# Designing a minibinder for CheW

The target is the chemotaxis protein CheW from Halobacteriales, possibly a single domain of it.

Target sequence: MSKSVADVQVLVFRLEDKRYCVDIAHVDEIVDREKLTQLPNSKPHVEGVMDLRGTTTTIVNPKTVLELDDSETGDRVVVFDTEGEGSTGWLIDEVSQVVSVDEEELDESVESESVHGVVRRGDDFVVWLKPSAIHA

Starting binder: PPLTDVEKLSLHIYERHHARGKSDEEIARIIQRSRPDEPPTPDRPAGLEGVRRFIRRYKRERRRRQ

Co-folded model of the target and the binder:
Amino acid sequence: MSKSVADVQVLVFRLEDKRYCVDIAHVDEIVDREKLTQLPNSKPHVEGVMDLRGTTTTIVNPKTVLELDDSETGDRVVVFDTEGEGSTGWLIDEVSQVVSVDEEELDESVESESVHGVVRRGDDFVVWLKPSAIHA
Amino acid sequence: PPLTDVEKLSLHIYERHHARGKSDEEIARIIQRSRPDEPPTPDRPAGLEGVRRFIRRYKRERRRRQ
């Protein structure tokens, strides 16, 4: 099935009671959270490292970067391919869905360091995040 | 027919890892780990067999569209 250049697929997920998304092109897999080994002197949003089948994956908490209530961490990890810099995973509360976003649904006027834009989904908005602002 | 939410995720994982040279069986296990648990349906048996069936159906459907 062909897709137009304007159609980008995003992975929609939940942090707390709100929905966020990220371009799925960078997503390698989604796994259950396992035991984390904490790192000394890491950035505040870095929760630790997780062994993923022999690969050390740095686990970060987007809630900390986005200044959300991070007292409860999620049970799922979205693993990103960061070839050359190691593997990074995001702690999320729930994977929702993959959707295609066309240009009419995306409002880029609210772009910031961590936000690419906002996607309108019915009566709700989904905040499209920049991975570079959240990765380790 | 349009892909379900689970199928869209599975397709993405398949294409990404297939491009890296992984076998269909290796990819099926990655998809299985990535999907949320869902009740089986007549078209999607539970577990790894359901993923294998998705891969077979996707490859067949892709061939017909080209």
């Amino acid at each position: 099935m062909s897709k137009s250049v304007a159609d980008v697929q995003v992975l929609v997920f939940r942090l707390e009671d709100k929905r966020y998304c990220v371009d799925i092109a960078h997503v390698d897999e989604i796994v259950d959270r396992e035991k984390l080994t904490q790192l000394p002197n890491s950035k505040p949003h870095v929760e630790g490292v997780m062994d993923l089948r022999g690969t050390t994956t740095t686990i970060v908490n987007p809630k900390t970067v986005l200044e959300l209530d991070d007292s409860e961490t999620g049970d799922r990890v979205v693993v990103f391919d960061t070839e050359g810099e190691g593997s990074t995973g995001w702690l999320i509360d729930e994977v929702s869905q993959v959707v295609s976003v066309d240009e009419e649904e995306l409002d880029e006027s609210v772009e910031s360091e961590s936000v690419h834009g906002v996607v309108r989904r019915g009566d709700d908005f989904v905040v499209w995040l920049k991975p570079s602002a959240i990765h380790a | 027919p349009p892909l379900t939410d689970v199928e869209k995720l599975s397709l993405h994982i398949y294409e990404r890892h297939h491009a890296r040279g992984k076998s269909d069986e290796e990819i099926a296990r990655i998809i299985q780990r990535s999907r949320p648990d869902e009740p089986p349906t007549p078209d999607r048996p539970a577990g790894l067999e359901g993923v294998r069936r998705f891969i077979r159906r996707y490859k067949r459907e892709r061939r017909r569209r080209q």

Every structure and binding outcome here is a prediction from computer models of the two proteins together, not a measurement.

## Helix 1 and the binder's tail

What follows from R16→N/H17→K/R65→F? In helix 1, R16 forms salt bridges with the target's D28 and D81 and hydrogen-bonds to the backbone of its A25 and V27. H17 hydrogen-bonds to the backbone of target D28, while R65, in helix 3, has no lasting contact.

Result: The variant is a far poorer predicted binder and cannot be placed reliably on CheW. Losing the charge at 16 is a plausible cause, though the mutations are not separated here.

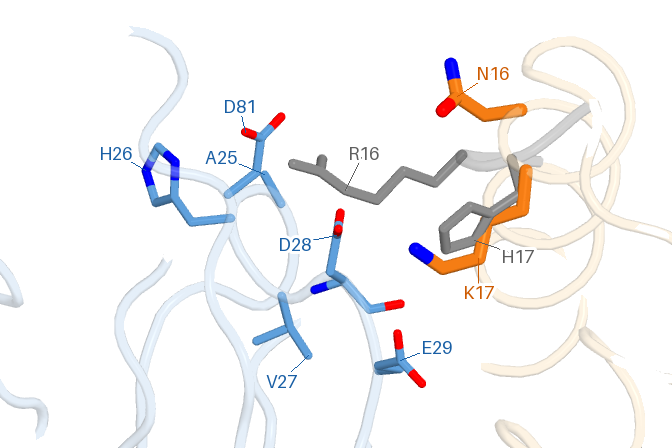
R16→N/H17→K overlaid on the earlier pose near target D28, E29 and D81, with old side chains gray, new ones orange and target residues blue. Only one of the repeated predictions is pictured each time, with dashes for its possible hydrogen bonds; a bond that most other predictions lack is treated as absent in the text.

What does H17→K do alone, replacing the histidine that bonds to the backbone of target D28?

Result: Predicted binding is about the same, so the starting design stays. K17 forms salt bridges with target D28 and E29 but lies near the positive R53, and these effects may cancel.

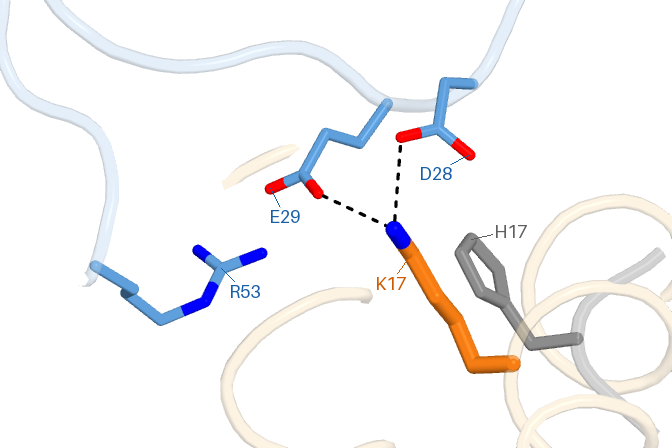
H17→K beside target D28, E29 and R53.

Does A19→G matter, at a helix 1 position with no regular target contact?

Result: The variant is neither a better nor a poorer predicted binder, and is set aside. Glycine makes no contact either.

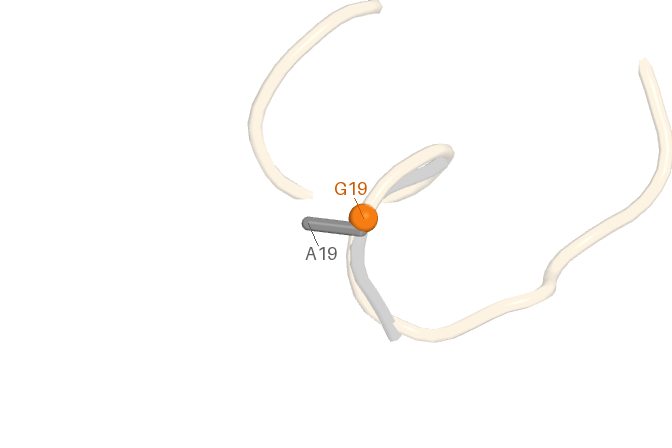
A19→G, with no target residue near enough to draw.

What about R65→N, which removes a charge from the binder's tail, clear of CheW?

Result: Again the prediction hardly moves, and the mutation is not kept. N65 also stays off the target.

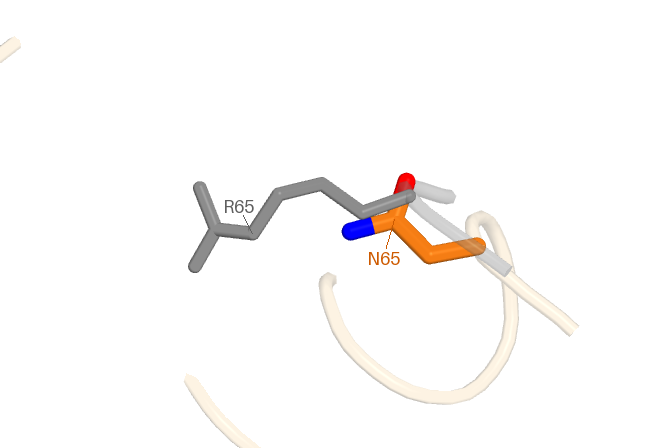
R65→N, with the old binder overlaid on the new pose and no target residue nearby.

## The loop after helix 2 and the face of helix 1

How does T41→D fare? This loop threonine has no lasting contact with the target.

Result: The variant is a better predicted binder and becomes the best design so far. D41 does not engage CheW, but the binder's D37 gains a salt bridge with target R76 and a backbone hydrogen bond with target V95. The effect is probably indirect, perhaps through the loop's shape.

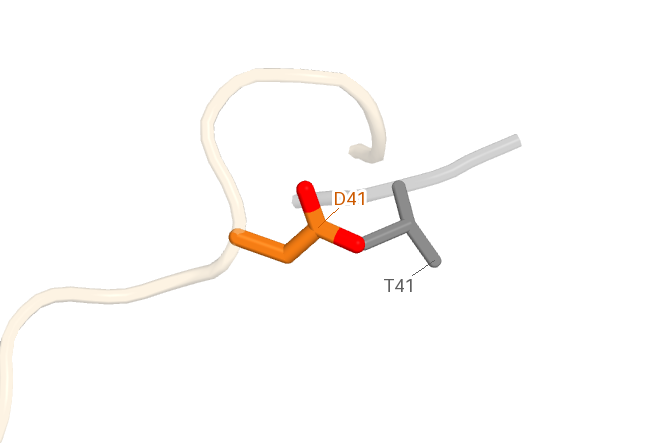
T41→D, with the old binder overlaid on the new pose and no target residue nearby.

What happens with K8→R/L9→V/H17→Q? Both K8 and L9 rest against target V98, and H17 bonds to the backbone of target D28.

Result: This is a much poorer predicted binder, with no dependable placement. Valine may be too short to reach the nonpolar surface, but any of the three mutations could be responsible.

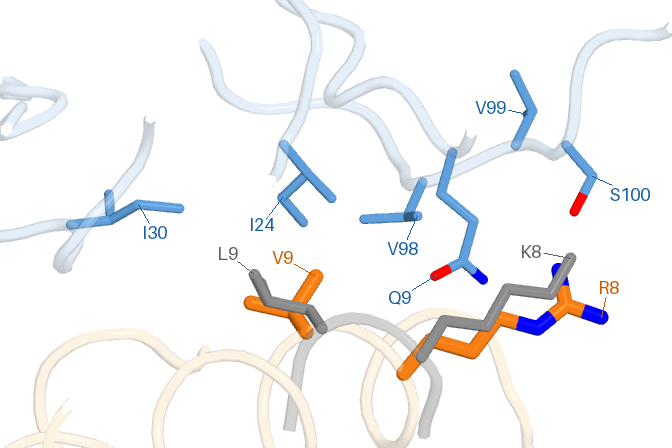
K8→R/L9→V near target Q9, I24, I30 and V98.

How does an aromatic ring suit position 16, as in R16→Y? The arginine forms a salt bridge with target D28 and hydrogen-bonds to the backbone of target A25 and D81.

Result: One mutation is enough to give a far poorer predicted binder, with no trustworthy pose. Tyrosine is bulky and neutral, so it probably cannot replace a cation beside these aspartates.

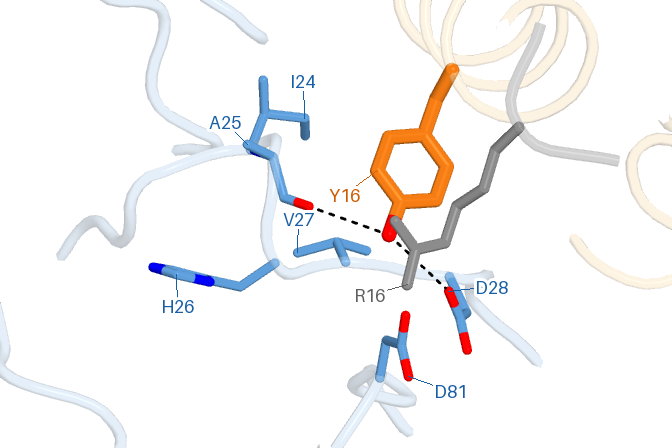
R16→Y near target A25, D28 and D81.

And R16→K, which puts lysine in place of the same arginine and its bridge to target D28?

Result: The variant is an equally good predicted binder, or nearly so, and R16 stays. Lysine keeps the salt bridge and the bond to the backbone of target A25. Together with the tyrosine result, this suggests that a positive charge on a flexible side chain is what counts.

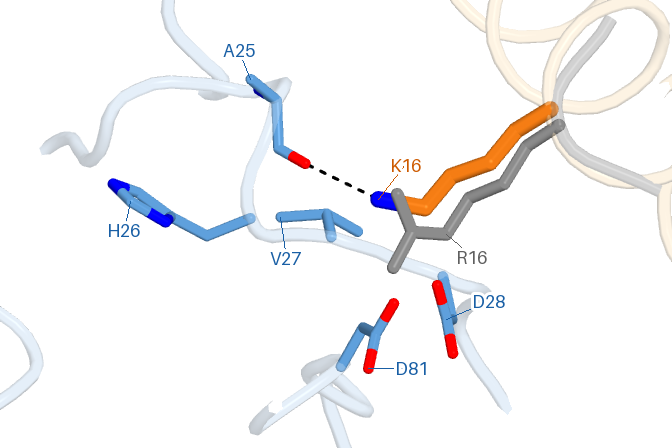
R16→K near target A25, V27, D28 and D81.

What comes of I30→K/D37→W/E38→Y? The binder's I30, in helix 2, lies against target E29. D37 pairs with target R76 and bonds to the backbone of V95, while E38 only grazes the target's V95 to Q97.

Result: A far poorer predicted binder emerges. K30 gains a salt bridge with target E29 but sits near the like-charged R53. W37 loses the aspartate's contacts, and Y38 makes a backbone hydrogen bond to target R76. Repulsion and a disturbed loop may both contribute.

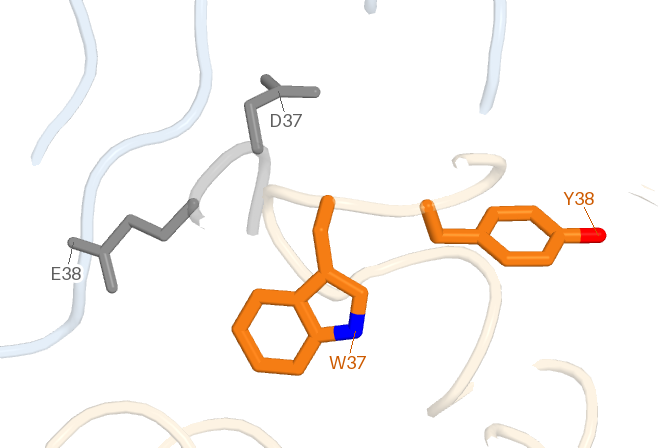
D37→W/E38→Y, with the old binder overlaid on the new pose and no target residue nearby.

What does P36→L change? This loop proline just brushes target V95 and S96.

Result: Predicted binding stays about level, and the proline remains. L36 settles against target S96 and Q97, and the binder's R35 gains a salt bridge with target D32. These added contacts bring no evident benefit.

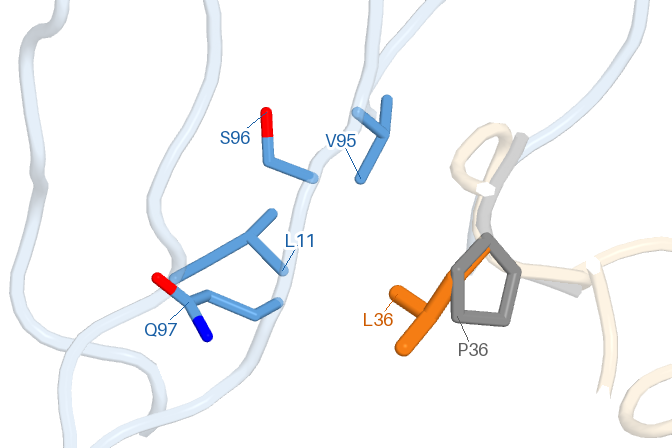
P36→L near target L11, V95, S96 and Q97.

How does the nonpolar set R16→L/I30→V/E38→I behave? Binder R16 pairs with target D28, binder I30 touches target E29, and E38 skims the strand around target S96.

Result: The variant is a much poorer predicted binder and has no reliable pose. That fits a need for positive charge at 16, although the other mutations may share the blame.

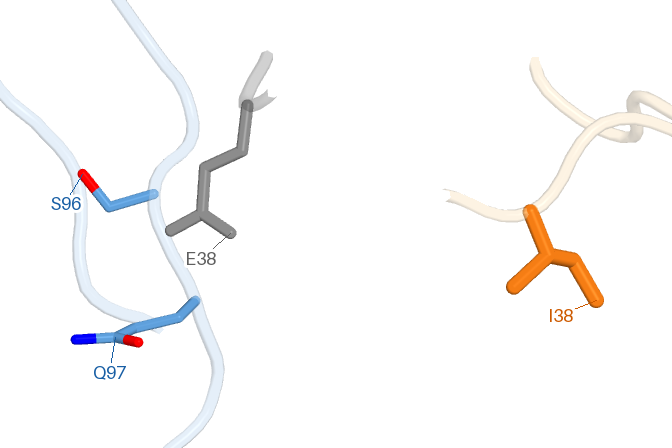
E38→I overlaid on the earlier pose near target S96 and Q97.

What about D37→M alone? The aspartate forms a salt bridge with target R76, touches E94 and bonds to the backbone of V95.

Result: It makes a poorer predicted binder. M37 holds no lasting contact, so in this version of the loop, methionine seems to give up the polar links without offering anything in return.

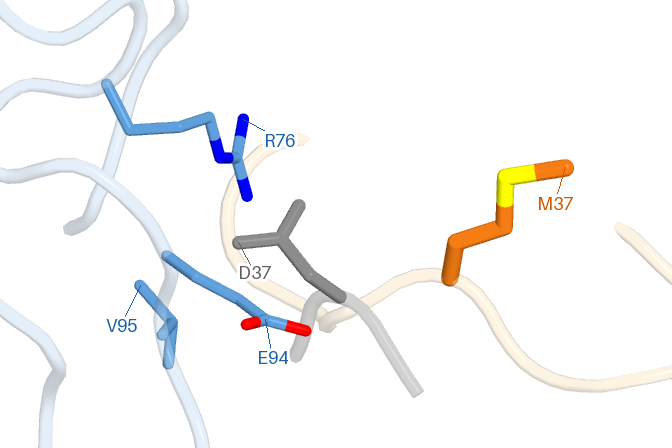
D37→M near target R76, E94 and V95.

## Helix 1 near the target's V98 and D28

What is the effect of L9→F, where the leucine rests on target V98?

Result: The variant is a better predicted binder and takes over as the best design so far. F9 reaches target I24, V27 and I30 as well as V98, so the larger ring probably fills this hydrophobic patch more completely. Binder K8 leaves V98, while D5 gains contact with target V98 and V99 and a hydrogen bond to the backbone of S100.

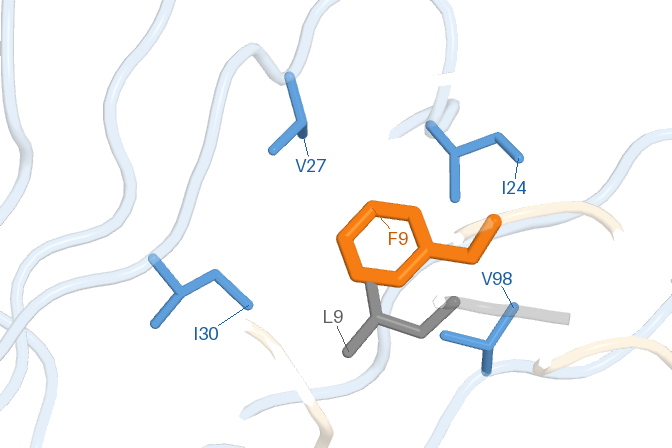
L9→F among target I24, V27, I30 and V98.

Where does R16→D/S34→R/E38→R lead? R16 bridges to target D28 and D81. S34, in helix 2, bonds to the backbone of target I30, and E38 lightly touches target S96 and Q97.

Result: This is a far poorer predicted binder, for which no convincing placement is found. D16 would face aspartates and probably be repelled, and R34 may crowd a close contact, but neither effect is isolated.

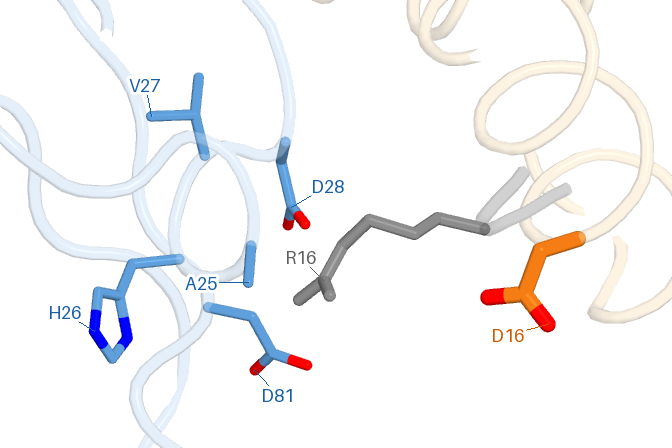
R16→D overlaid on the earlier pose near target A25, D28 and D81.

Does A19→G act differently now that F9 and D41 are present? The alanine still has no regular target contact.

Result: Once more the variant is a comparable predicted binder, and alanine stays. G19 likewise remains outside the interface.

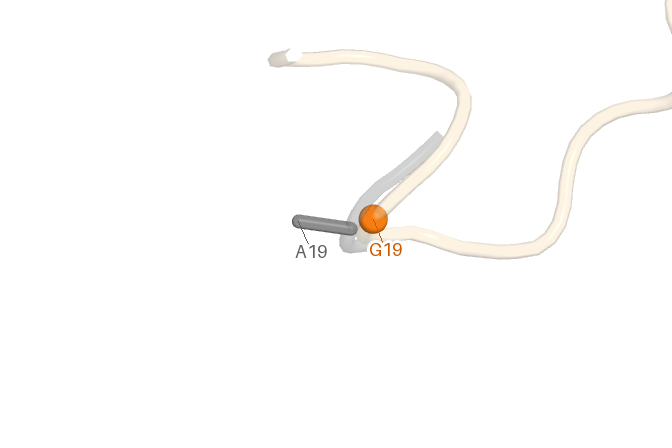
A19→G, with no target residue near enough to draw.

What happens with F9→L/H17→Y/D37→P? F9 covers target I24, V27, I30 and V98. H17 bonds to the backbone of target D28, and D37 links to target R76 and V95.

Result: The combination is a poorer predicted binder. L9 retains only target I30 and V98, and binder D5 loses its bond to target S100. Y17 hydrogen-bonds to target E29, while P37 has no lasting contact. Undoing L9→F probably explains at least part of the decline.

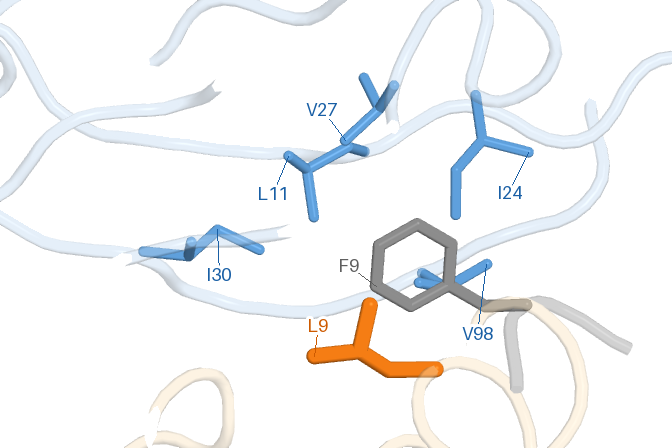
F9→L near target I24, V27, I30 and V98.

## Helix 2 and the adjoining loop

Does reversing a charge with R29→E matter? The binder's R29, in helix 2, makes no regular contact with CheW.

Result: The variant is much the same as a predicted binder and is not carried forward. The glutamate also stays off the target, which may be why the charge matters little.

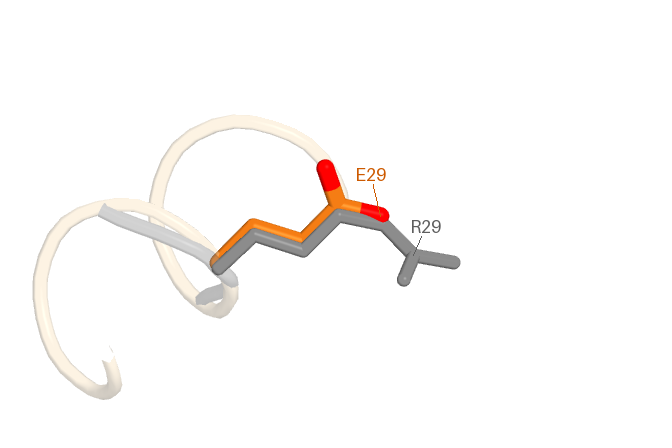
R29→E, with no target residue near enough to draw.

What do R33→K/R35→I/D37→P do together? R33 makes a backbone hydrogen bond to target R76 but lies near the positive R53. R35 grazes target R76, and D37 pairs with R76 and bonds to the backbone of target V95.

Result: They give a better predicted binder, now the best design so far. K33 keeps the backbone bond, is no longer close to R53, and forms a salt bridge with target D32. I35 and P37 have no lasting contacts, but P36 now rests on target V98. Better charge matching and a stiffer loop may both help, though no single mutation can be credited. The contacts of D37 are evidently dispensable in this setting.

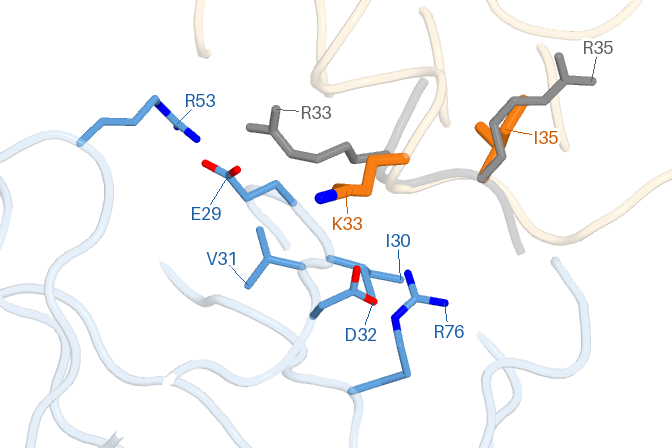
R33→K/R35→I near target D32, R53 and R76.

How does P36→F fare, with the proline lying against target Q97 and V98?

Result: The variant is a poorer predicted binder, so P36 stays. F36 makes no lasting contact, and binder D5 loses touch with target Q9 and S100. Since leucine was tolerated in an earlier loop, the ring may simply be too bulky here.

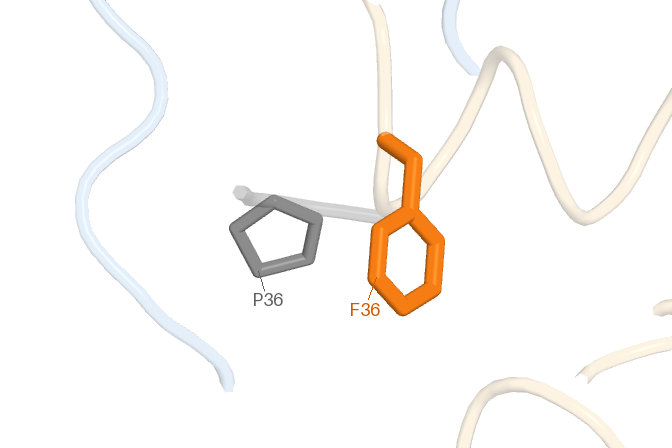
P36→F, with the old binder overlaid on the new pose and no target residue nearby.

## What CheW wants from a binder

The best design overall carries L9→F/R33→K/R35→I/D37→P/T41→D. It is a far better predicted binder than the starting design, and its interface is modelled with confidence.

Final binder: PPLTDVEKFSLHIYERHHARGKSDEEIARIIQKSIPPEPPDPDRPAGLEGVRRFIRRYKRERRRRQ

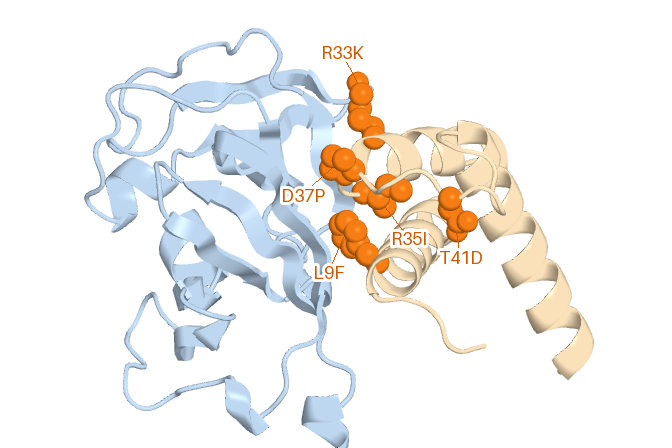
The final complex, with the target pale blue, the binder pale orange and side chains that differ from the start as orange spheres.

The predictions favor a helix that offers both hydrophobic bulk and positive charge. At binder position 9, phenylalanine suits the target's I24, V27, I30 and V98 better than leucine does. Position 16 calls for arginine or lysine facing the acidic site around target D28 and D81, and every variant with a neutral or acidic residue there is a far poorer predicted binder. Binder R20 pairs with the same aspartates, while D5, H12 and H17 hydrogen-bond to the target's backbone. Of these, only H17 is varied, and it tolerates lysine.

Along helix 2, the favored model matches charges, with binder K33 at target D32 and binder E26 at target R53, and places the small S34 against the backbone of target I30. In the loop, it favors P36 against target Q97 and V98, aspartate at 41, and proline at 37 when accompanied by K33 and I35.

The predictions argue against removing the charge at 16, shrinking the side chain at 9, or placing phenylalanine at 36 or methionine at 37. They also hint that cations near target R53 bring little benefit. The single mutations at binder positions 19, 29 and 65, away from the interface, leave predicted binding about where it was.